A phenylalanine on a loop near the end of the target chain is the landmark of this site, which also takes in nonpolar helix surface and a loop carrying a methionine and a cysteine. The target is the Defective in cullin neddylation protein from Triticinae, and the binder is a helical minibinder of 65 residues. All the structures and effects described here come from computation, not experiment.

Target sequence: MHKLGRGSRDKVQQFMAITGASEKVALQALKASDWHLEGSFDYFYSQPQISVTNSRHLEDLYSRYKERDADMIMVEGTSQLCNDLLVDPQDVVMLVISWHMKAATMCEFTRQEFIDGLQSIGVDSIEKLREKLPSLRAEIKDDSKFPFLCETGYLYMTT

Starting binder: SILEELIEGYLRGENFWDVVPRLLSRPSPSREAVFDATYEFWNLALRSSRRELRRILRRLRRRHQ

Co-folded model of the target and the binder:
């Protein structure tokens, strides 16, 4: 008696063929959507934006902003990132970006934090990140994405 | 104060995203106060070394007295 029926195996095969994802990822998405194929695509494309980014481009970005003598982005690199994004370093969107990076230290990012954060946002270039800034600012009002946000964050956005 | 707790956590090496949810789980302060303190801390961290933050923390503690 096997656990994967032919219908379930067909759904796994279809998911993998369409998305290019591994069997493990396919099983996670299908299980999360109660084995409804359309829901599994919504889950996959809404959750793992990592699949649309180029790791070489992410590494190049990290290298642009990292310290020369440390494997970390610090305050100077963060300021340069803001300059390249055409944002004030005091812009509240930088808190949202820091949240995506799960940055343990404010205004500083490890290699893993920076790369994982850009993958979470779904971008691998400064141009793409700049295009995302309006939607990132909008997350301030969404409790499910940025849980300590409030009406005060909205006021910062209107200036 | 909330800002003191944020600076203390930072200097102790606490993960920022453990500190903020802990503050938000309390009935007081408000979410707005936590956000305002977080934004103030970001701006301090942008301009201040760890040594300068220790000085700021000491000043904040003296004002409480």
């Amino acid at each position: 008696m096997h656990k994967l029926g032919r219908g379930s195996r067909d759904k796994v095969q279809q998911f993998m063929a369409i998305t290019g994802a591994s069997e493990k990822v396919a099983l996670q998405a299908l299980k999360a959507s109660d084995w409804h194929l359309e829901g599994s695509f919504d889950y996959f494309y809404s959750q793992p934006q990592i699949s649309v980014t180029n790791s070489r481009h992410l590494e190049d970005l990290y290298s642009r902003y990292k310290e020369r003598d440390a494997d970390m982005i610090m305050v100077e690199g963060t300021s340069q990132l803001c300059n390249d994004l055409l944002v004030d370093p005091q812009d509240v969107v930088m808190l949202v970006i820091s949240w995506h990076m799960k940055a343990a230290t404010m205004c500083e990012f490890t290699r893993q934090e920076f790369i994982d954060g850009l993958q979470s946002i779904g971008v691998d270039s400064i141009e793409k990140l700049r295009e995302k800034l309006p939607s990132l600012r909008a997350e301030i009002k969404d409790d499910s994405k940025f849980p300590f946000l409030c009406e005060t964050g909205y006021l910062y956005m209107t200036t | 104060s909330i800002l003191e707790e944020l600076i203390e956590g930072y200097l102790r090496g606490e993960n920022f995203w453990d500190v903020v949810p802990r503050l938000l789980s309390r009935p007081s302060p408000s979410r707005e106060a936590v956000f305002d303190a977080t934004y103030e801390f970001w701006n301090l961290a942008l301009r201040s070394s760890r040594r300068e933050l220790r000085r700021i923390l000491r000043r904040l503690r003296r004002r409480h007295q």

That phenylalanine is the target's F148, and the binder initially meets it with W17, V20 and L24 from helix 2 and F35 and T38 from helix 3. Further along helix 3, binder W42 lies among target T78, M94, L95, M106 and C107. Each variant is made from, and compared with, the best design so far, which I call the template.

The R31H, F35H, L46T combination, that is, R31->H, F35->H and L46->T in helix 3, has a looser predicted grip on the target than the starting binder. In the template, R31 forms a salt bridge with target D143, F35 rests against target V92, L95, F148, L149 and Y156, and L46 meets target P89 and C107. The variant cannot be placed reliably, so its contacts are unknown. Trading a charge pair and nonpolar bulk for smaller polar groups is a plausible cause, but the replacements cannot be judged separately.

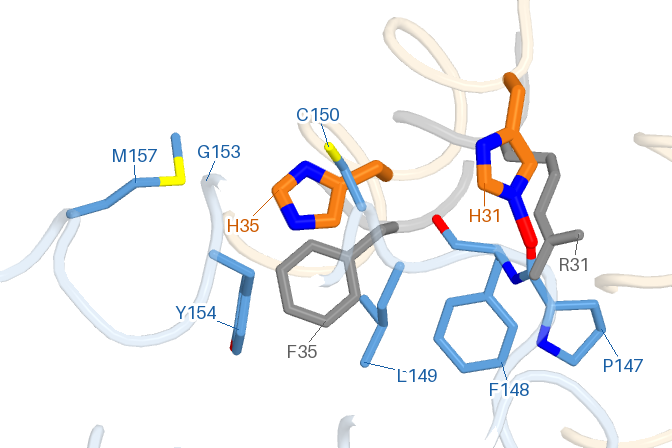
F35->H and R31->H near target F148, L149 and C150, with old side chains in gray, new ones in orange and target residues in blue. In every panel, a dashed line is a polar contact in that particular model; only those that persist from model to model count as bonds in the text.

Following F16->I, in helix 2, the binder is predicted to bind more strongly. F16 lies against target A104 and M106 and makes a backbone-to-backbone hydrogen bond with A104. Isoleucine keeps that bond and the M106 contact. Nearby, binder N15 and W17 gain hydrogen bonds to the backbone of target K102 and S98 respectively, and W17 reaches target L95 as binder Y39 loses it. A more compact side chain may let this end of the helix settle closer. This variant becomes the template.

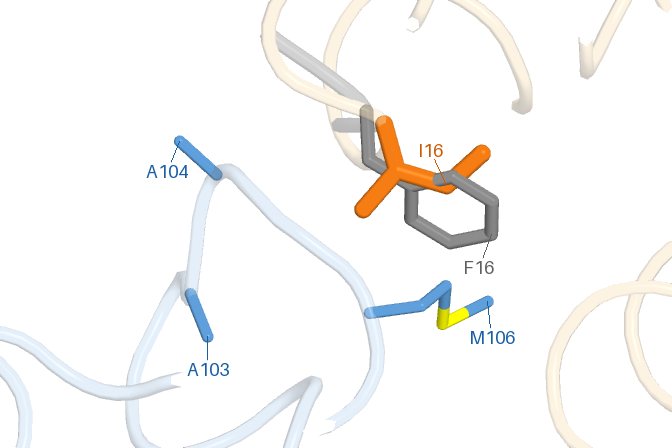
F16->I beside target A103, A104 and M106.

Under F35->W and D36->E, both in helix 3, predicted binding is far worse. F35 sits among target V92, L95, F146 and F148, while D36 has no lasting contact, and the variant yields no trustworthy bound structure. I suspect the larger indole fits poorly in the phenyl ring's space, although D36->E is not tested alone.

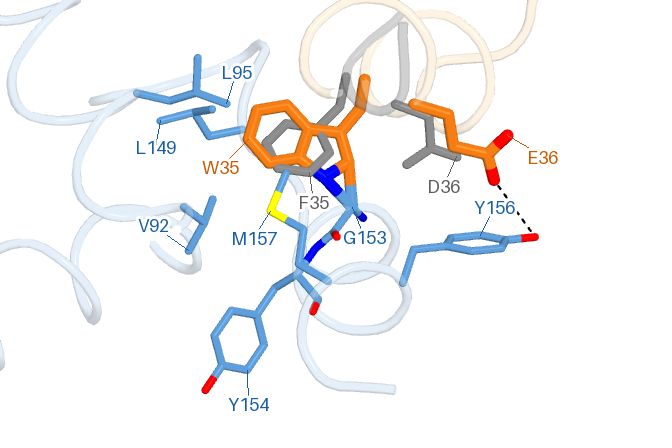
F35->W and D36->E with target V92, L95, L149 and Y156.

When introduced together, Y10->H, F41->L and L46->Y greatly improve modelled binding. In helix 3, L46 touches target P89, Q90 and C107. Tyrosine gives up Q90 but extends to target V75 and S79, hydrogen-bonding to the serine. L41 keeps the contact F41 had with target M106, and H10 in helix 1 only grazes target T105, where Y10 rested, and M106. The recently gained contacts of binder N15 and W17 disappear. The tyrosine is the most visible addition, but the gain belongs to the group, and all three replacements enter the template.

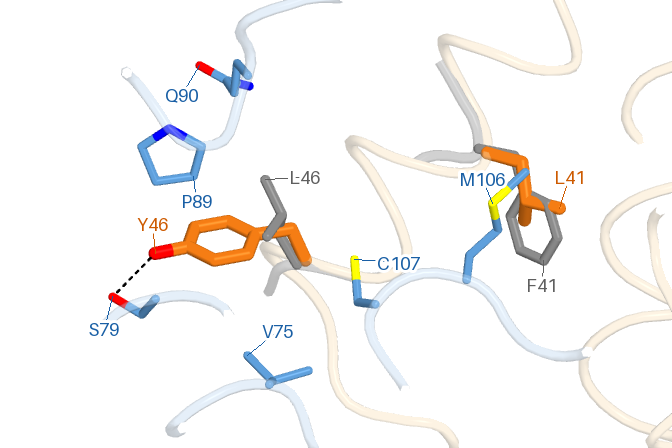
L46->Y and F41->L with target V75, S79, P89, M106 and C107.

Next is V20->A, in helix 2, and the result is predicted to be a much looser binder than the template. Both valine and alanine touch target F148, so the list of partners does not explain the drop. Presumably a lone methyl group covers much less of the aromatic ring than the branched valine does. V20 stays.

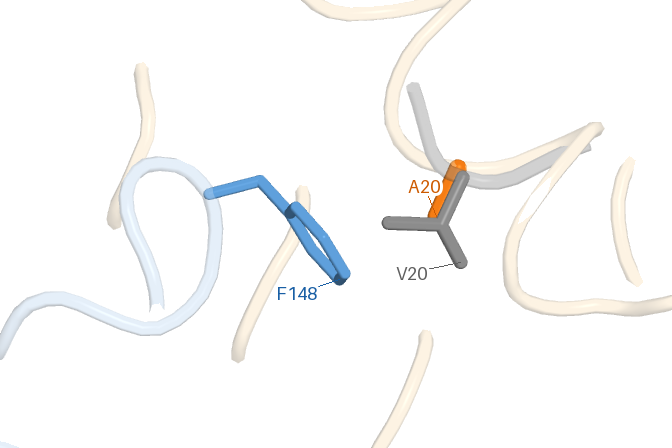
V20->A beside target F148.

With L24->I, N43->D and Y46->N, computed binding weakens sharply. In the template, L24 in helix 2 brushes target P147 and F148, N43 in helix 3 leans on target Q90, and Y46 spans the patch from target V75 to C107. No dependable placement emerges for the variant. Asparagine is short and polar for that patch, and aspartate puts a charge beside the interface, so either could contribute, as could the reshaped side chain at 24.

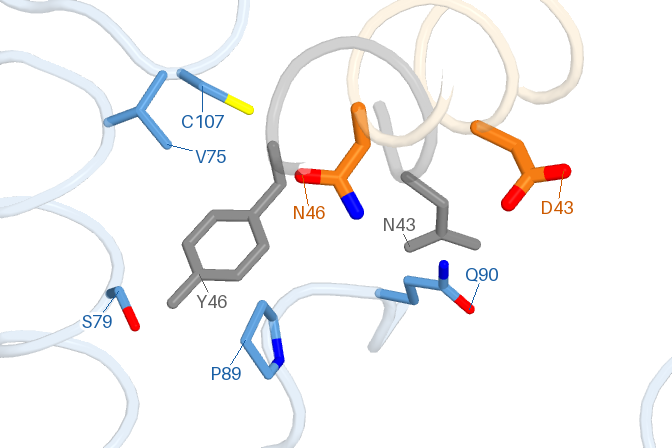
Y46->N and N43->D near target V75, S79, P89, Q90 and C107.

The variant with E32->A and Y46->L has a predicted grip about as tight as the template's. Neither residue at position 32, in helix 3, holds a target contact. Leucine at 46 returns to target P89, Q90 and C107, giving up V75 and the hydrogen bond to S79. Unless the alanine compensates, this suggests that tyrosine alone does not account for the earlier large gain. The template keeps E32 and Y46.

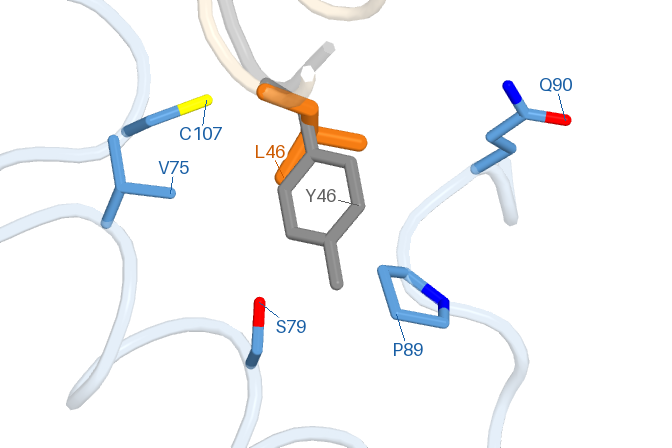
Y46->L with target V75, S79, P89, Q90 and C107.

Following E32->I, F35->W and Y46->L, the binder is expected to bind more weakly. I32 picks up target L155, and L46 touches target P89 and C107. W35 keeps target F148 and finds T152, but leaves V92 and L95, both of which F35 touches. Target L95 also loses binder T38 and gains binder Y39. Since Y46->L is tolerated alongside E32->A, the displaced ring at 35 is the likelier culprit, though I32 cannot be excluded.

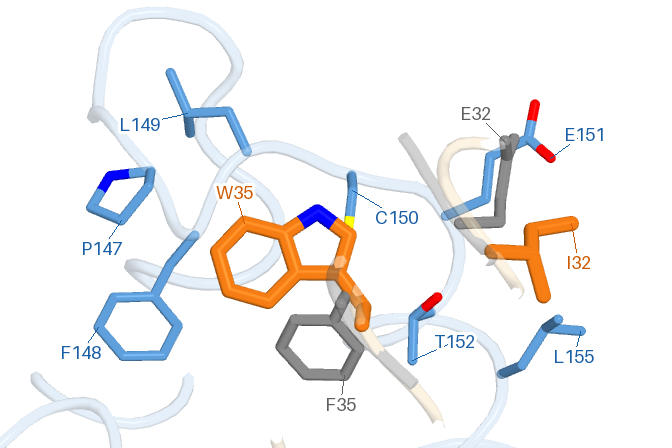
F35->W and E32->I near target F148, L149, T152 and L155.

Under E14->T, I16->Y and W42->F, modelled binding is much worse. E14, in the loop before helix 2, only skims target A104, and I16 sits against target A104 and M106. W42 fills a pocket lined by target T78, M94, S98, M106, C107 and F109, and hydrogen-bonds to the backbone of target P89. The variant's position on the target is too uncertain to read. Shrinking the ring at 42 and restoring bulk at 16 are both reasonable suspects.

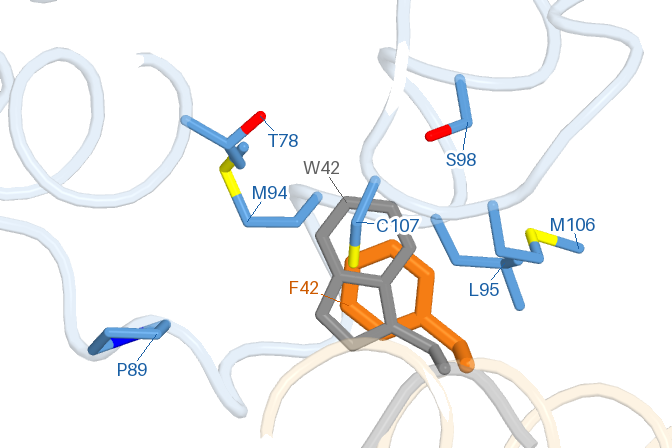
W42->F among target T78, P89, M94, S98, M106 and C107.

Introduced into the template, E32->A and Y46->F have little effect on predicted binding. A32 just reaches target C150. F46 keeps the tyrosine's contacts with target V75, S79, P89 and C107 and lacks only the hydrogen bond. With leucine also tolerated, the position seems to need nonpolar bulk more than a hydroxyl. Neither replacement is carried forward.

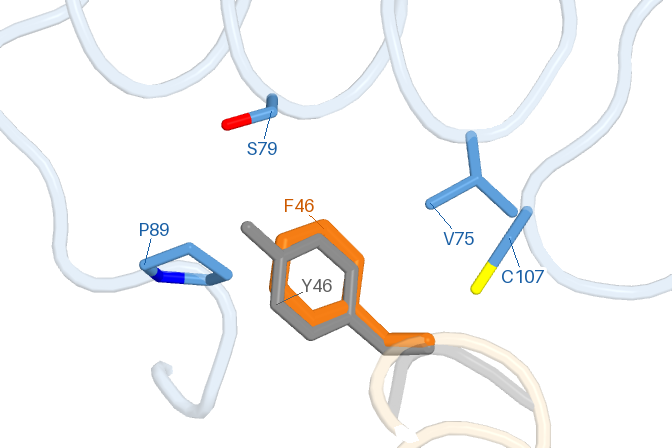
Y46->F against target V75, S79, P89 and C107.

Here W42->F is evaluated alone, and the model gives a far looser binder than the template. Phenylalanine still meets target M94, M106 and C107 and adds Q90, but it loses T78, S98 and F109. With no ring NH, it also cannot hydrogen-bond to the backbone of target P89. Binder L41 slips off target M106 as well. The pocket appears to need the indole's size, its donor or both, and this replacement could by itself explain the loss seen alongside E14->T and I16->Y.

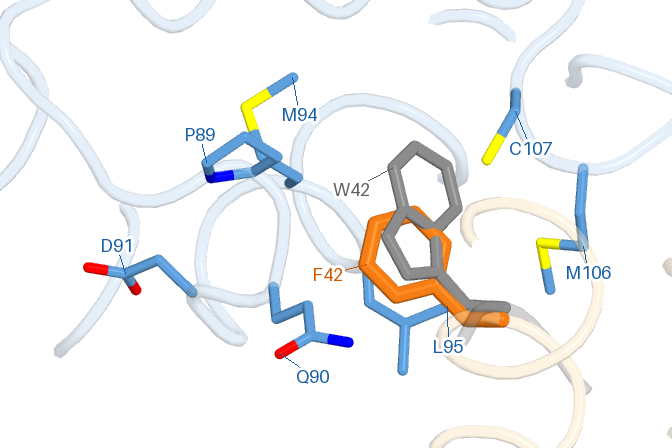
W42->F with target P89, Q90, M94, M106 and C107.

With E32->Y, predicted binding holds steady. Like the glutamate, the tyrosine finds no persistent partner on the target. An aromatic ring offers little where it has no surface to lie against, and the template is unchanged.

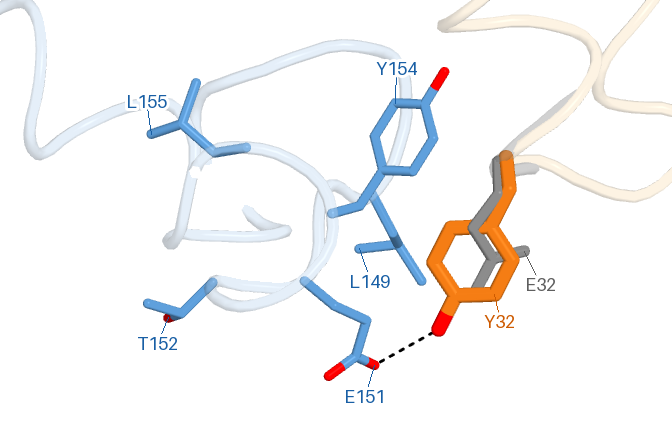
E32->Y near target L149, E151, T152 and L155.

The E14->L variant's computed grip is about the same as before. Both side chains make only glancing contact with target A104, so this loop position is probably too peripheral for a nonpolar group to bury much surface. E14 stays.

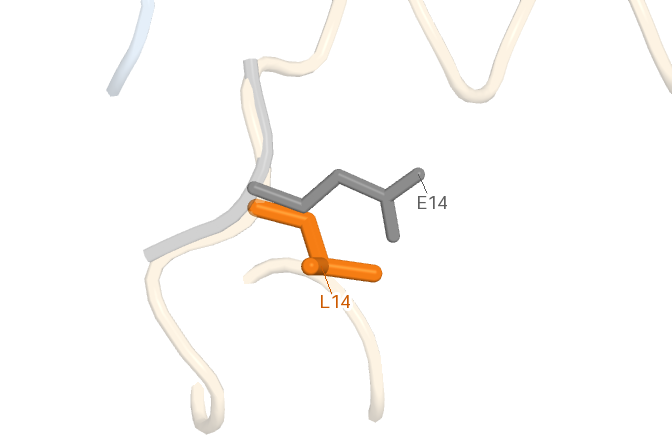
E14->L, with no target residue close enough to be drawn.

Following A45->I and R47->I, in helix 3, the binder is predicted to bind more weakly. A45 lightly touches target V75, M106 and C107, and isoleucine presses more fully on the last two, while I47 loses the arginine's faint contact with target Q90. Elsewhere, binder L24 gains target F148, but binder F35 loses it and L41 loses target M106. Extra bulk at 45 may nudge the helix out of its seat, although the two replacements are not separated.

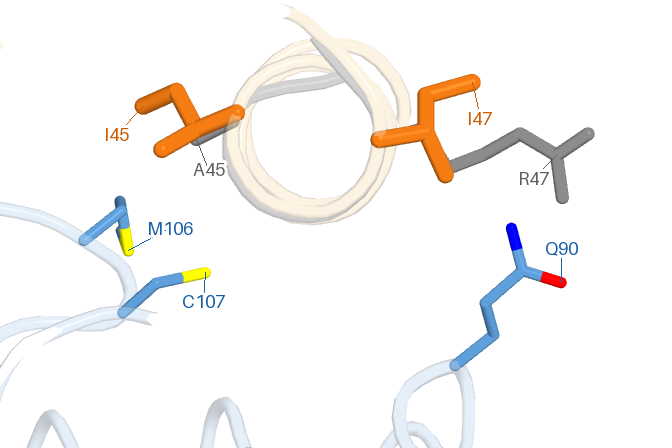
A45->I and R47->I near target Q90, M106 and C107.

Under R31->L, E32->D and Y39->R, all in helix 3, modelled binding is essentially unaffected. Position 31 moves from target F146 to L149, and D32 forms a new salt bridge with target K145. R39 loses the tyrosine's contact and backbone hydrogen bond with target Q90, but keeps V92 and adds L95, presumably through its long aliphatic stem. Gains and losses may cancel, or each may be small. The template stands.

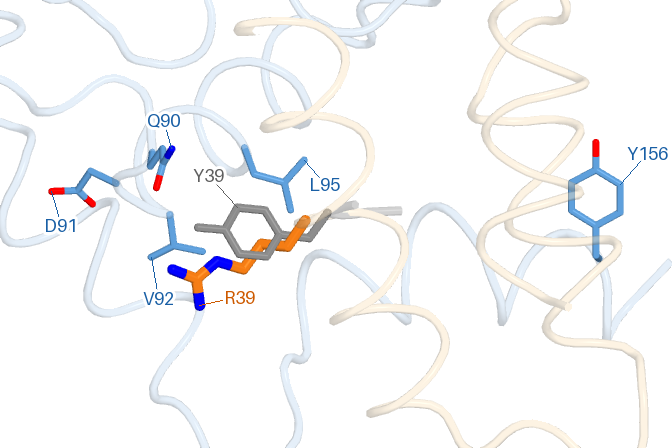
Y39->R with target Q90, V92, L95 and Y156.

When introduced together, E32->R, Y39->V and W42->Y impair predicted binding. R32 makes no stable contact, and the short V39 drops target Q90 and only grazes V92 and L95. Y42 retains target M94, M106 and C107 but loses T78, S98, F109 and the hydrogen bond to P89. That closely echoes phenylalanine at 42, so a phenol seems a poor substitute for the indole, though V39 may share the blame.

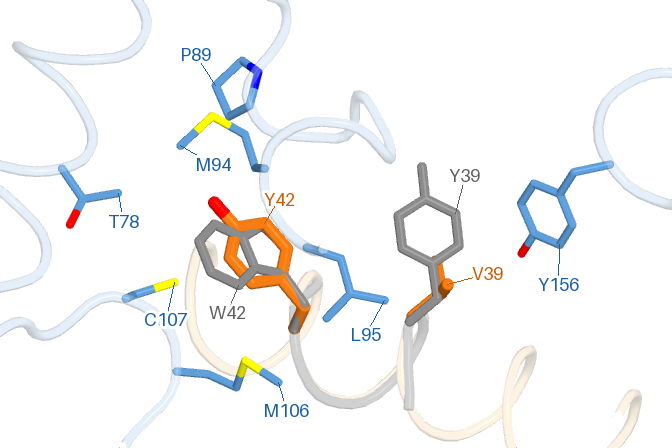
W42->Y and Y39->V with target T78, P89, M94, L95, M106 and C107.

The pair E14->K and R31->M gives a binder expected to be looser than the template. K14 skims target A104 just as the glutamate does, and M31 touches target C150 in place of F146. These contacts do not really explain the decline, particularly as leucine is tolerated at each position in other variants. Neither replacement is kept.

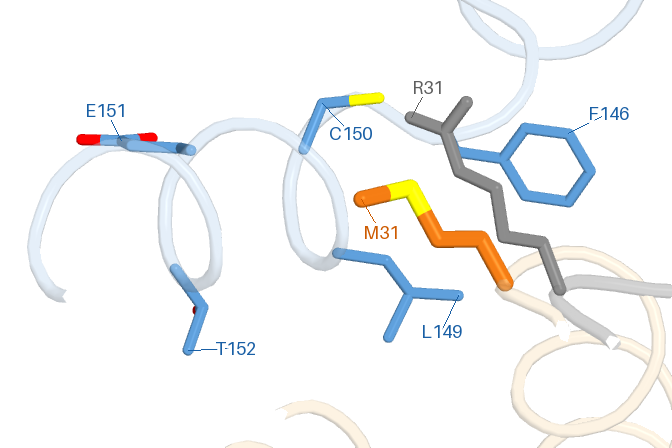
R31->M near target F146, L149 and C150.

With N15->H and P21->E, predicted binding improves. In the loop before helix 2, H15 keeps the asparagine's contact with target A104 and adds a hydrogen bond to the backbone of target K102, while binder W17 regains target L95. Position 21 has no steady contact either way, but removing a proline from helix 2 could make that helix more regular. Either replacement might be responsible, and both are kept.

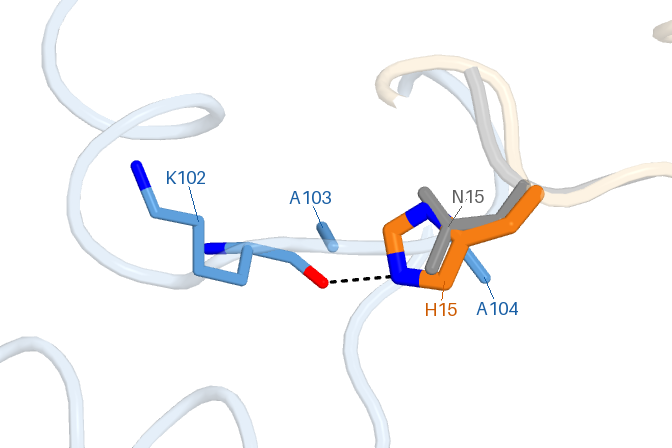
N15->H beside target K102, A103 and A104.

This variant is the best design overall, and it is predicted to bind far better than the start, with a confidently modelled interface. It carries Y10->H, N15->H, F16->I, P21->E, F41->L and L46->Y.

Final binder: SILEELIEGHLRGEHIWDVVERLLSRPSPSREAVFDATYELWNLAYRSSRRELRRILRRLRRRHQ

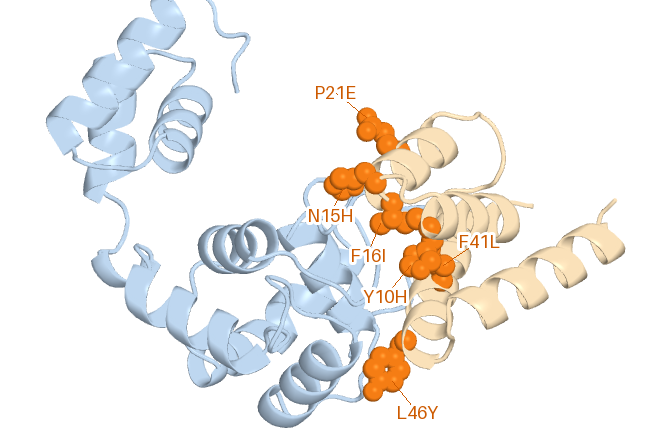
The final complex, with the target in pale blue, the binder in pale orange and side chains that differ from the start as orange spheres.

For this target, the predictions most clearly favor tryptophan at binder position 42, filling the pocket around target M94, M106 and F109 and hydrogen-bonding to the backbone of P89, and valine over alanine at 20, against target F148. The binder's F35 and W17 also meet F148 and L95, though W17 is never varied and F35 is changed only in combination. Along the target's K102 to M106 loop, the models prefer isoleucine to phenylalanine at 16, with backbone hydrogen bonds from binder residues 15 to 17. Position 46 appears to want a sizeable, mostly nonpolar side chain over target P89 and C107, with tyrosine, phenylalanine and leucine all serving, while 32 is permissive and 14 accepts leucine.

The predictions argue most firmly against shrinking 20 or 42. On the weaker evidence of combined replacements, they also disfavor histidine or tryptophan at 35, short polar residues at 46 and added bulk at 45.